# Changes to a nanobody against a Methanosphaera histone

The target was a histone family protein from Methanosphaera sp.

Target sequence: MAKLPLTPLGRIIKNGGAERVSEDAKIALSELFEDVSADITQVALQNAESEGRKTLKAEDIEVAYKYLY

Starting nanobody, numbered sequentially and not by an antibody scheme: QVQLVESGGGLVQAGGSLRLSCAASGITVSDNAMGWYRQAPGKERELVAGIGLIFGNIYYADSVKGRFTISRDNAKNTVYLQMNSLKPEDTAVYYCAAYRLGRGGQQYWGQGTQVTVSS

The predicted pose of the binder on its target:
Amino acid sequence: MAKLPLTPLGRIIKNGGAERVSEDAKIALSELFEDVSADITQVALQNAESEGRKTLKAEDIEVAYKYLY
Amino acid sequence: QVQLVESGGGLVQAGGSLRLSCAASGITVSDNAMGWYRQAPGKERELVAGIGLIFGNIYYADSVKGRFTISRDNAKNTVYLQMNSLKPEDTAVYYCAAYRLGRGGQQYWGQGTQVTVSS
């Protein structure tokens, strides 16, 4: 179930070199981004909590990226 | 069933070294993002070191950079944390963790091993 707007995803795919983009390709990329975002957000929230913060910062995202990937 | 079993903790004097081991079963350490967390009394659990799955990024918390080294032995399905130049503030329960990407936050934990650094 796609929750991201598909038009920007189509533009991203074309900027990467695709001539044409199917609706199903945009949906697949949207679902992938949601999955990746969920993993990153969970670890980023752990990091913010460990520093006593309620606001998620860019540094938390960077820590989560480095740990997970 | 997934098990992560930490070992190598103990009592050590400041300036000393310890090597923690995390033996995994039910998962493969090369298929997961592997990490070490610690929790000192009265504090939240914090990520100390990690090895990323896809690119092999190595993360260290600022408080341990240059003193701790994370490594992985895929043949033994084991992750290590070499802790050098230990300080009393390193005193904590150390937990091995594994994160399976793409599963919406599926993270596995060991039972922990106590590290106590005396002055």

Every structure and binding outcome described here was predicted by computation, and none was measured.

1. The first candidate, A97G+G104Q in the nanobody's CDR3, was expected to be a weaker binder than the starting design. Position 97 only grazed target Y67 with either residue. G104 had made a backbone hydrogen bond to target D39, whereas Q104 found no steady partner. Binder G105 and Q107 also lost their hydrogen bonds to the target, although Y99 gained one to target Q42. Replacing the flexible glycine may have reshaped the loop, but the two changes were not separated.

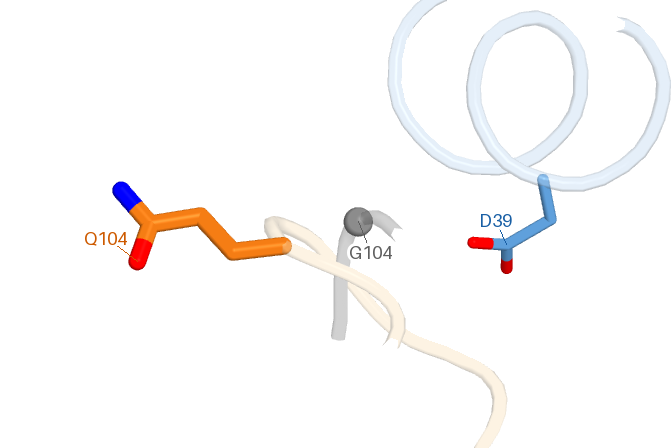
G104Q beside target D39, with the old side chain in gray, the new one in orange and the target in blue. In every panel, a dashed line is a polar contact in that particular model; a bond that most other predictions lack is treated as absent in the text.

2. With G35M+Y99R, in CDR1 and CDR3, predicted affinity decreased sharply. Binder G35 had lain at the edge of target Y67, while Y99 had rested against target D39, Q42, V43 and L68 and hydrogen-bonded to D39. The candidate could not be placed reliably on the target, so there were no new contacts to interpret. Crowding by methionine, loss of the aromatic ring, or both could have been responsible.

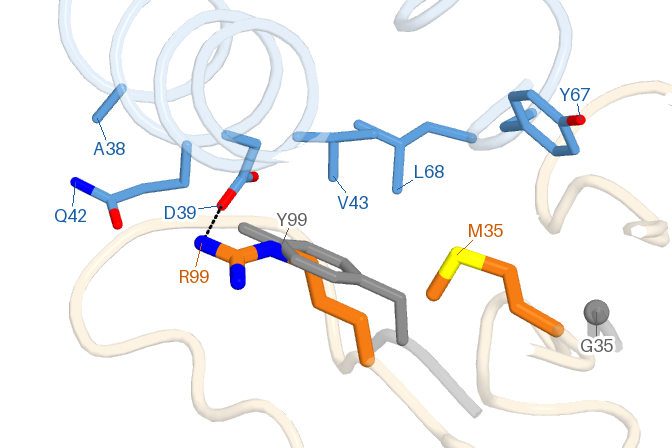
G35M+Y99R with target A38, D39, Q42, V43, Y67 and L68.

3. N57Q+A97H was favored by the calculation and became the best design so far. In CDR2, the longer glutamine kept the contacts with target K66 and Y69 and reached the backbone of target Y65 with a hydrogen bond. In CDR3, histidine packed against target Y67 and hydrogen-bonded to it, where alanine had hardly reached. The backbone of binder G35 gained a bond to the same tyrosine. Either change could have helped, and both were carried forward.

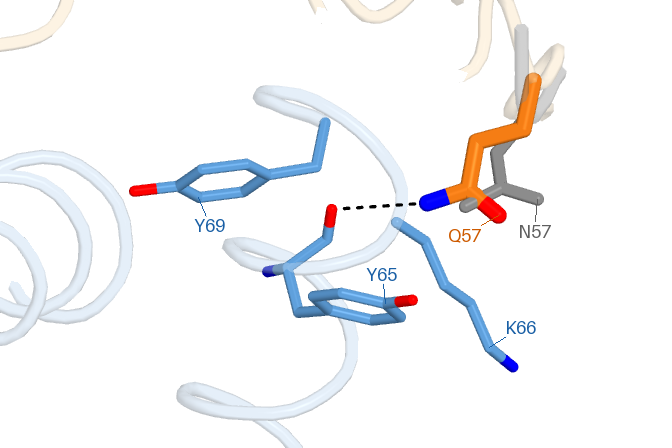
N57Q with target Y65, K66 and Y69.

4. Y99F left predicted affinity about where it was, and the tyrosine was retained. Phenylalanine gave up the hydrogen bond to target D39 but still covered target D39, Q42, V43 and L68. Elsewhere, binder Q57 lost its packing against target K66. The ring at this CDR3 position therefore seemed to matter more than its hydroxyl.

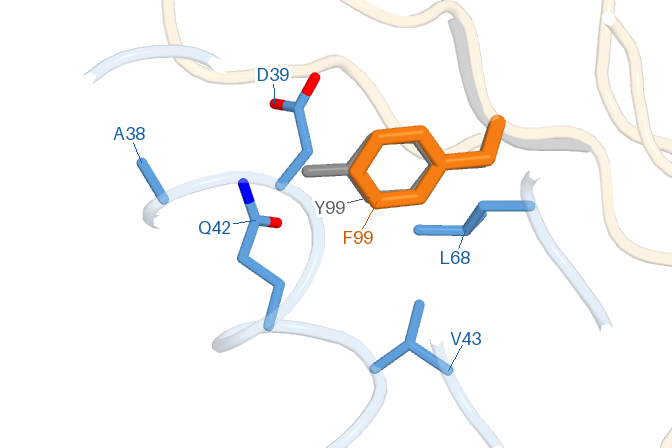
Y99F with target A38, D39, Q42, V43 and L68.

5. The predicted effect of D31N, in CDR1, was neutral, and the change was not kept. Neither aspartate nor asparagine made a lasting contact with the target, so removing the charge presumably had little to act on. Binder Y37 picked up packing against target Q46 without evident benefit.

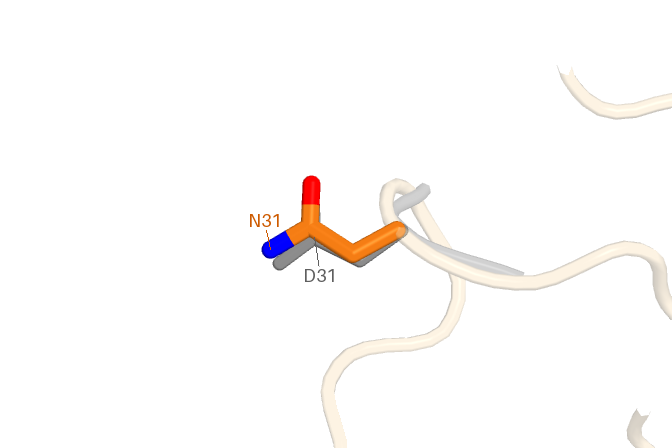
D31N, with no target residue near enough to be drawn.

6. Y99R, this time alone, was predicted to destabilize the complex. Arginine formed a salt bridge with target D39 and a hydrogen bond to target Q42, but lost the ring's contact with target V43. Binder Q107 also lost its bond to target Q46, while Y37 and R103 gained some packing. Pairing the charges apparently could not replace a flat ring on this partly hydrophobic patch. The decrease was milder than with G35M+Y99R, hinting that methionine had carried its own cost, though the parent designs differed.

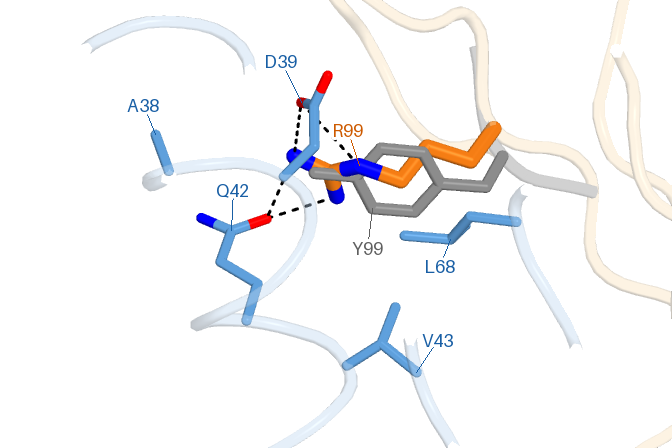
Y99R with target A38, D39, Q42, V43 and L68.

7. G50F, in CDR2, was strongly disfavored by the calculation. The glycine had been in marginal contact with target Y67, and with phenylalanine no dependable arrangement of the complex emerged. A lightly contacted glycine can look like an invitation to add bulk, but here the missing side chain probably left room for the target's tyrosine.

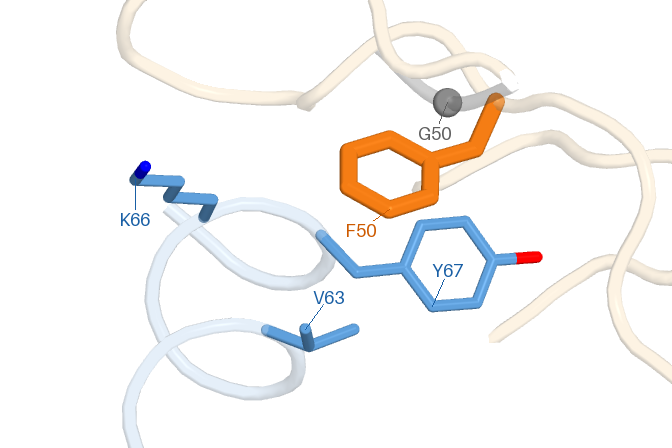
G50F with target V63, K66 and Y67.

8. With L53A, predicted affinity increased, and this candidate became the best design so far. Leucine and alanine made the same main-chain hydrogen bond from CDR2 to the backbone of target L68, and no contact was gained or lost elsewhere. The contacts thus did not explain the gain. A smaller side chain may simply have been easier to accommodate where the two backbones met.

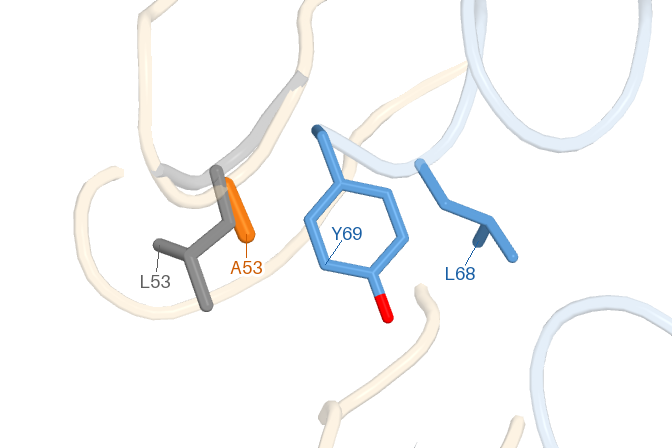
L53A with target L68 and Y69.

9. Y99N had a negative predicted effect. Asparagine still touched target L68, but lost the packing against target D39, Q42 and V43 along with the hydrogen bond to D39. Binder Y37 lost its packing against target Y67, while Q107 settled against target Q42. Taken with phenylalanine and arginine, this suggested that position 99 needed a broad aromatic face, which a short amide could not supply.

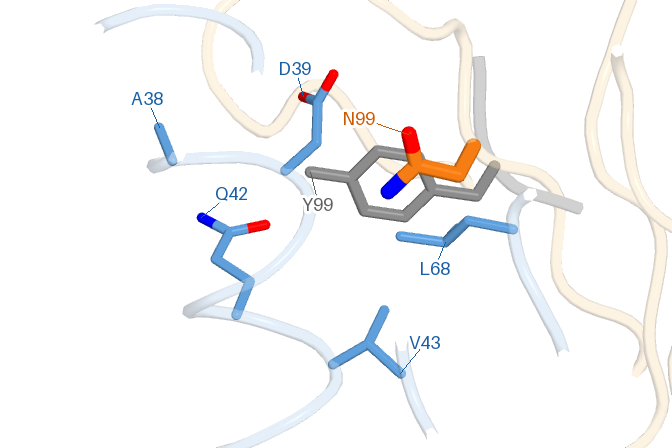
Y99N with target A38, D39, Q42, V43 and L68.

10. The candidate carrying I54Y+H97A was expected to be a weaker binder than the best design so far. In CDR2, Y54 still leaned on target Y69 but lacked the backbone hydrogen bond that I54 had made to it. Returning to alanine at 97 removed the histidine's packing and hydrogen bond with target Y67, and binder G35 lost its bond there too. New contacts from binder Q57 and Y99 evidently did not compensate. The result fitted a useful role for H97, although I54Y could have shared the blame.

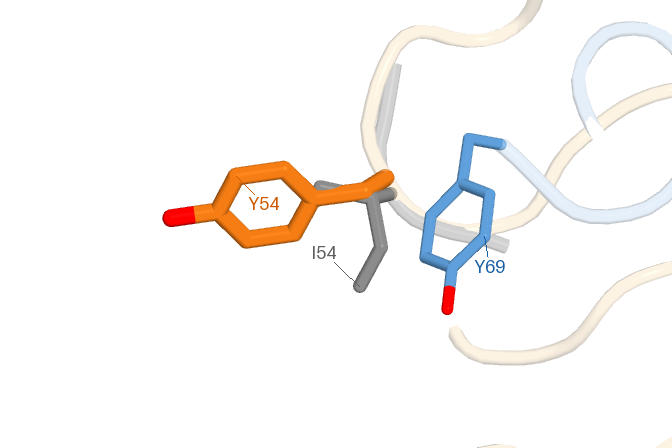
I54Y beside target Y69.

11. G50V brought a large decrease in predicted affinity. As with phenylalanine, the glycine's slight contact with target Y67 gave way to a complex that could not be modelled with confidence. Valine is much smaller, but branches close to the backbone, so the two results together implied very little spare room at this position.

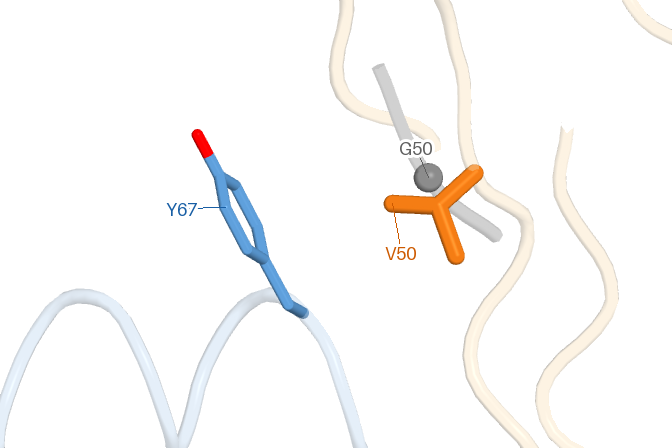
G50V beside target Y67.

12. M34V+R103K made no appreciable difference to predicted affinity, and neither change was carried forward. In CDR1, position 34 only brushed target Y67 as either methionine or valine. In CDR3, lysine packed against target D35, which arginine had scarcely touched, but it formed no salt bridge. The swap preserved the positive charge and seemed to add little.

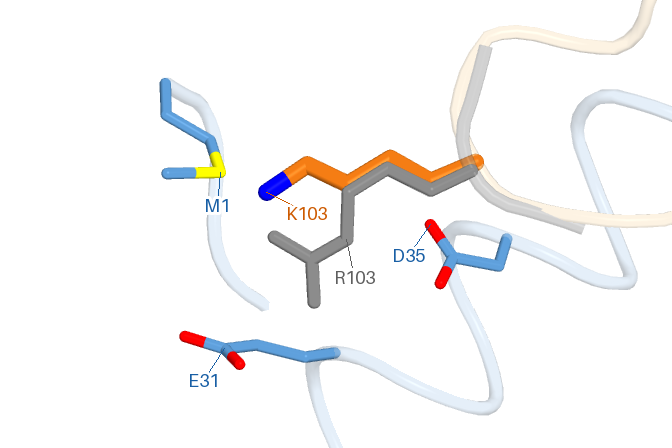
R103K with target M1, E31 and D35.

13. H97W was predicted to destabilize the complex severely. Tryptophan packed more widely than histidine, reaching target V43 and L68 as well as Y67, but lost the hydrogen bond to Y67. That tyrosine also changed partners, losing its packing with binder A33 and its bonds to the backbones of G35 and G52, and bonding instead to the backbones of binder W36 and A49. The larger ring appeared to have pushed it out of its seat, a cost the extra packing did not repay.

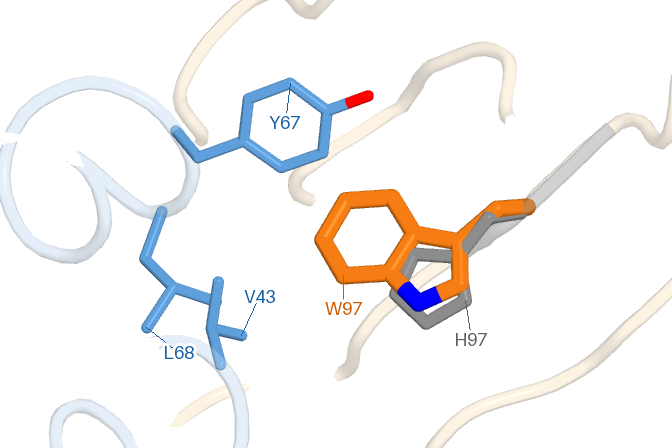
H97W with target V43, Y67 and L68.

14. A53S was neither favored nor disfavored by the calculation, so alanine stayed. Serine preserved the main-chain bond with target L68 and added another hydrogen bond to that residue's backbone. A hydroxyl must give up water to make such a bond, which may explain the even trade. Both small residues seemed to suit this CDR2 position.

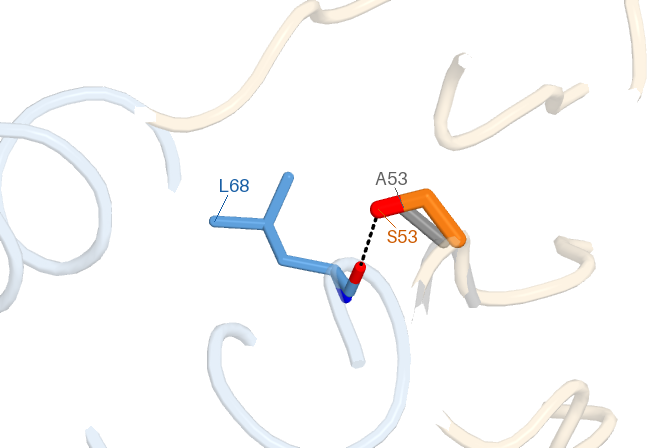
A53S beside target L68.

15. For G35D+F55V, the predicted effect was strongly negative. The backbone of binder G35 had hydrogen-bonded to target Y67, and F55 in CDR2 had held target Y69 through both packing and a backbone bond. The candidate had no trustworthy bound structure. A carboxylate crowded against the target's Y67 was a plausible cause, echoing G35M, but position 35 was never changed alone, and losing the phenyl ring could also have mattered.

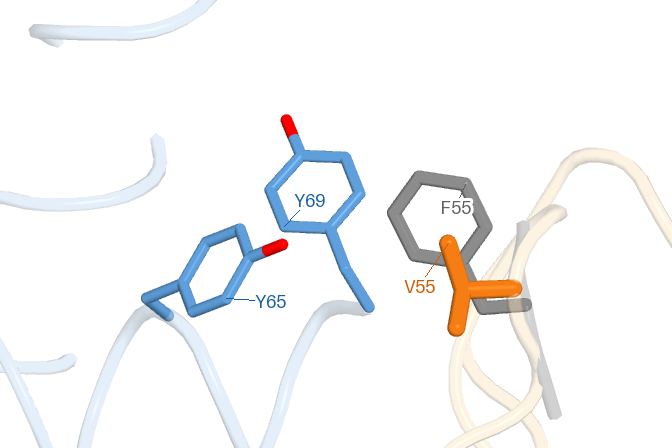
F55V with target Y65 and Y69.

16. G52D+A53N, at adjacent CDR2 positions, was expected to give a much weaker binder. The main-chain bonds from these positions to target Y67 and L68 both disappeared. D52 lay against target L68 and Y69 instead, and N53 hardly reached L68. Binder I54 and F55 lost their backbone bonds to target Y69, and F55 its packing as well. The larger polar side chains seemed to have unzipped the loop from the target's C-terminus, though their separate shares were unknown.

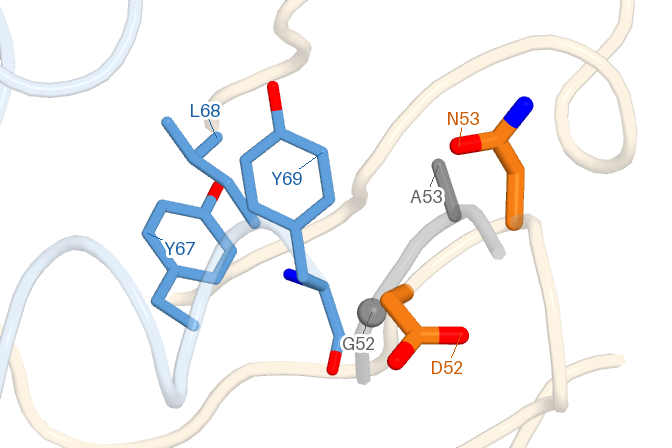
G52D+A53N with target Y67, L68 and Y69.

17. With G50P+G105R, predicted affinity fell steeply. In CDR3, arginine replaced a glancing contact with target D39 by salt bridges to target D35 and D39 and a bond to the D35 backbone. Proline pressed against target Y67, however, and binder G35 lost its bond to that residue, while Q57 lost its hold on target Y65 and K66. Given the other changes at position 50, proline was the likelier cause, and the value of R105 alone remained unknown.

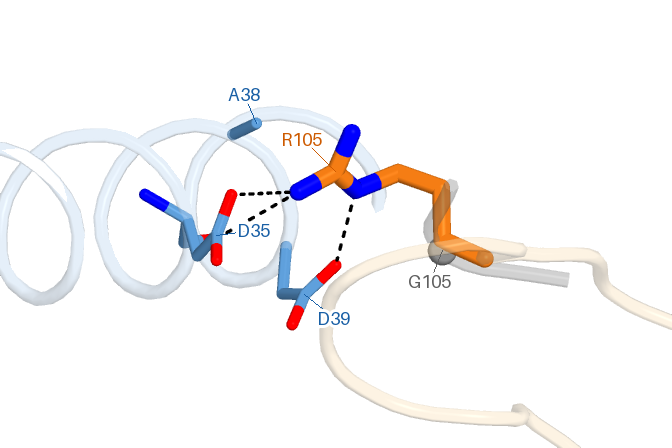
G105R with target D35, A38 and D39.

18. G102R, in CDR3, was predicted to stabilize the complex and was kept. Arginine preserved the backbone hydrogen bond that glycine had made to target D39, and added packing against target L32 and D35 and a salt bridge with D35. The gain probably came from extending the interface along an acidic stretch of helix while leaving the existing contacts in place.

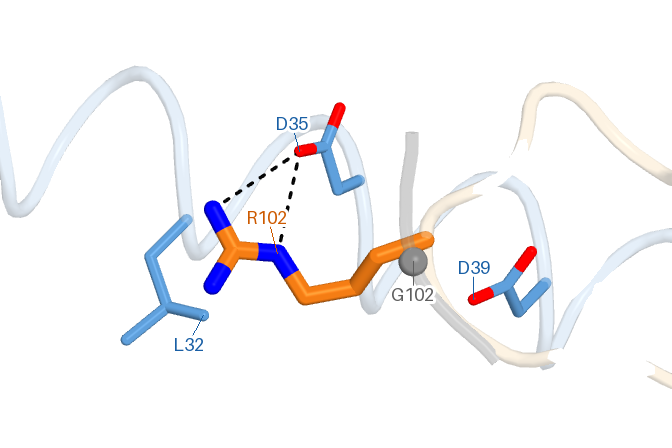
G102R with target L32, D35 and D39.

The best design overall carried L53A+N57Q+A97H+G102R. It was expected to be a much stronger binder than the starting nanobody, and its interface was modelled with confidence.

Final sequence: QVQLVESGGGLVQAGGSLRLSCAASGITVSDNAMGWYRQAPGKERELVAGIGAIFGQIYYADSVKGRFTISRDNAKNTVYLQMNSLKPEDTAVYYCHAYRLRRGGQQYWGQGTQVTVSS

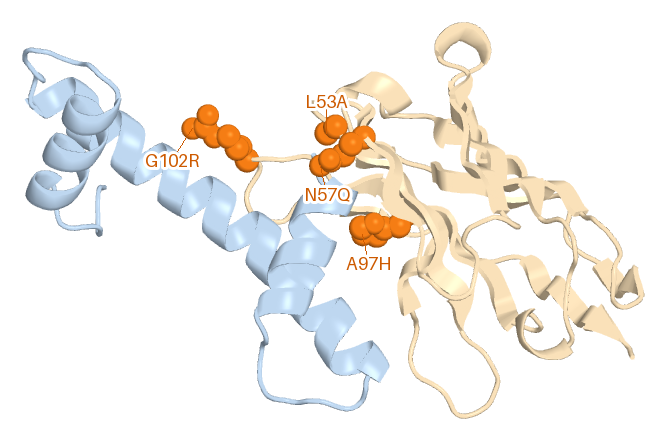
The whole final complex, with the target in pale blue, the binder in pale orange and the side chains that differ from the start as orange spheres.

Above all, the predictions favored a binder that fitted closely around the target's C-terminal Y67, L68 and Y69. Target Y67 sat among binder A33, Y37, L47 and H97, with a hydrogen bond to the G35 backbone. A medium-sized ring able to hydrogen-bond appeared to suit position 97, although histidine's gain was seen only together with glutamine at 57. Binder residues 52 to 56 held the target's end backbone to backbone, with glycine retained at 52 and a small residue, alanine or serine, preferred at 53.

Along the target's helix, the predictions favored an aromatic ring at binder position 99, either tyrosine or phenylalanine, and arginine at 102, within reach of target D35. Positive charge had to be well placed, since arginine at 99 also made a salt bridge and yet lowered predicted affinity.

The changes to avoid, by these predictions, were replacing binder G50, putting tryptophan at 97 and removing the ring at 99. Binder glycines 35, 52 and 104 also looked best left alone, though that evidence came only from paired changes. Added contacts were not rewarded when they came at the expense of the fit around target Y67 or the backbone pairing beside it.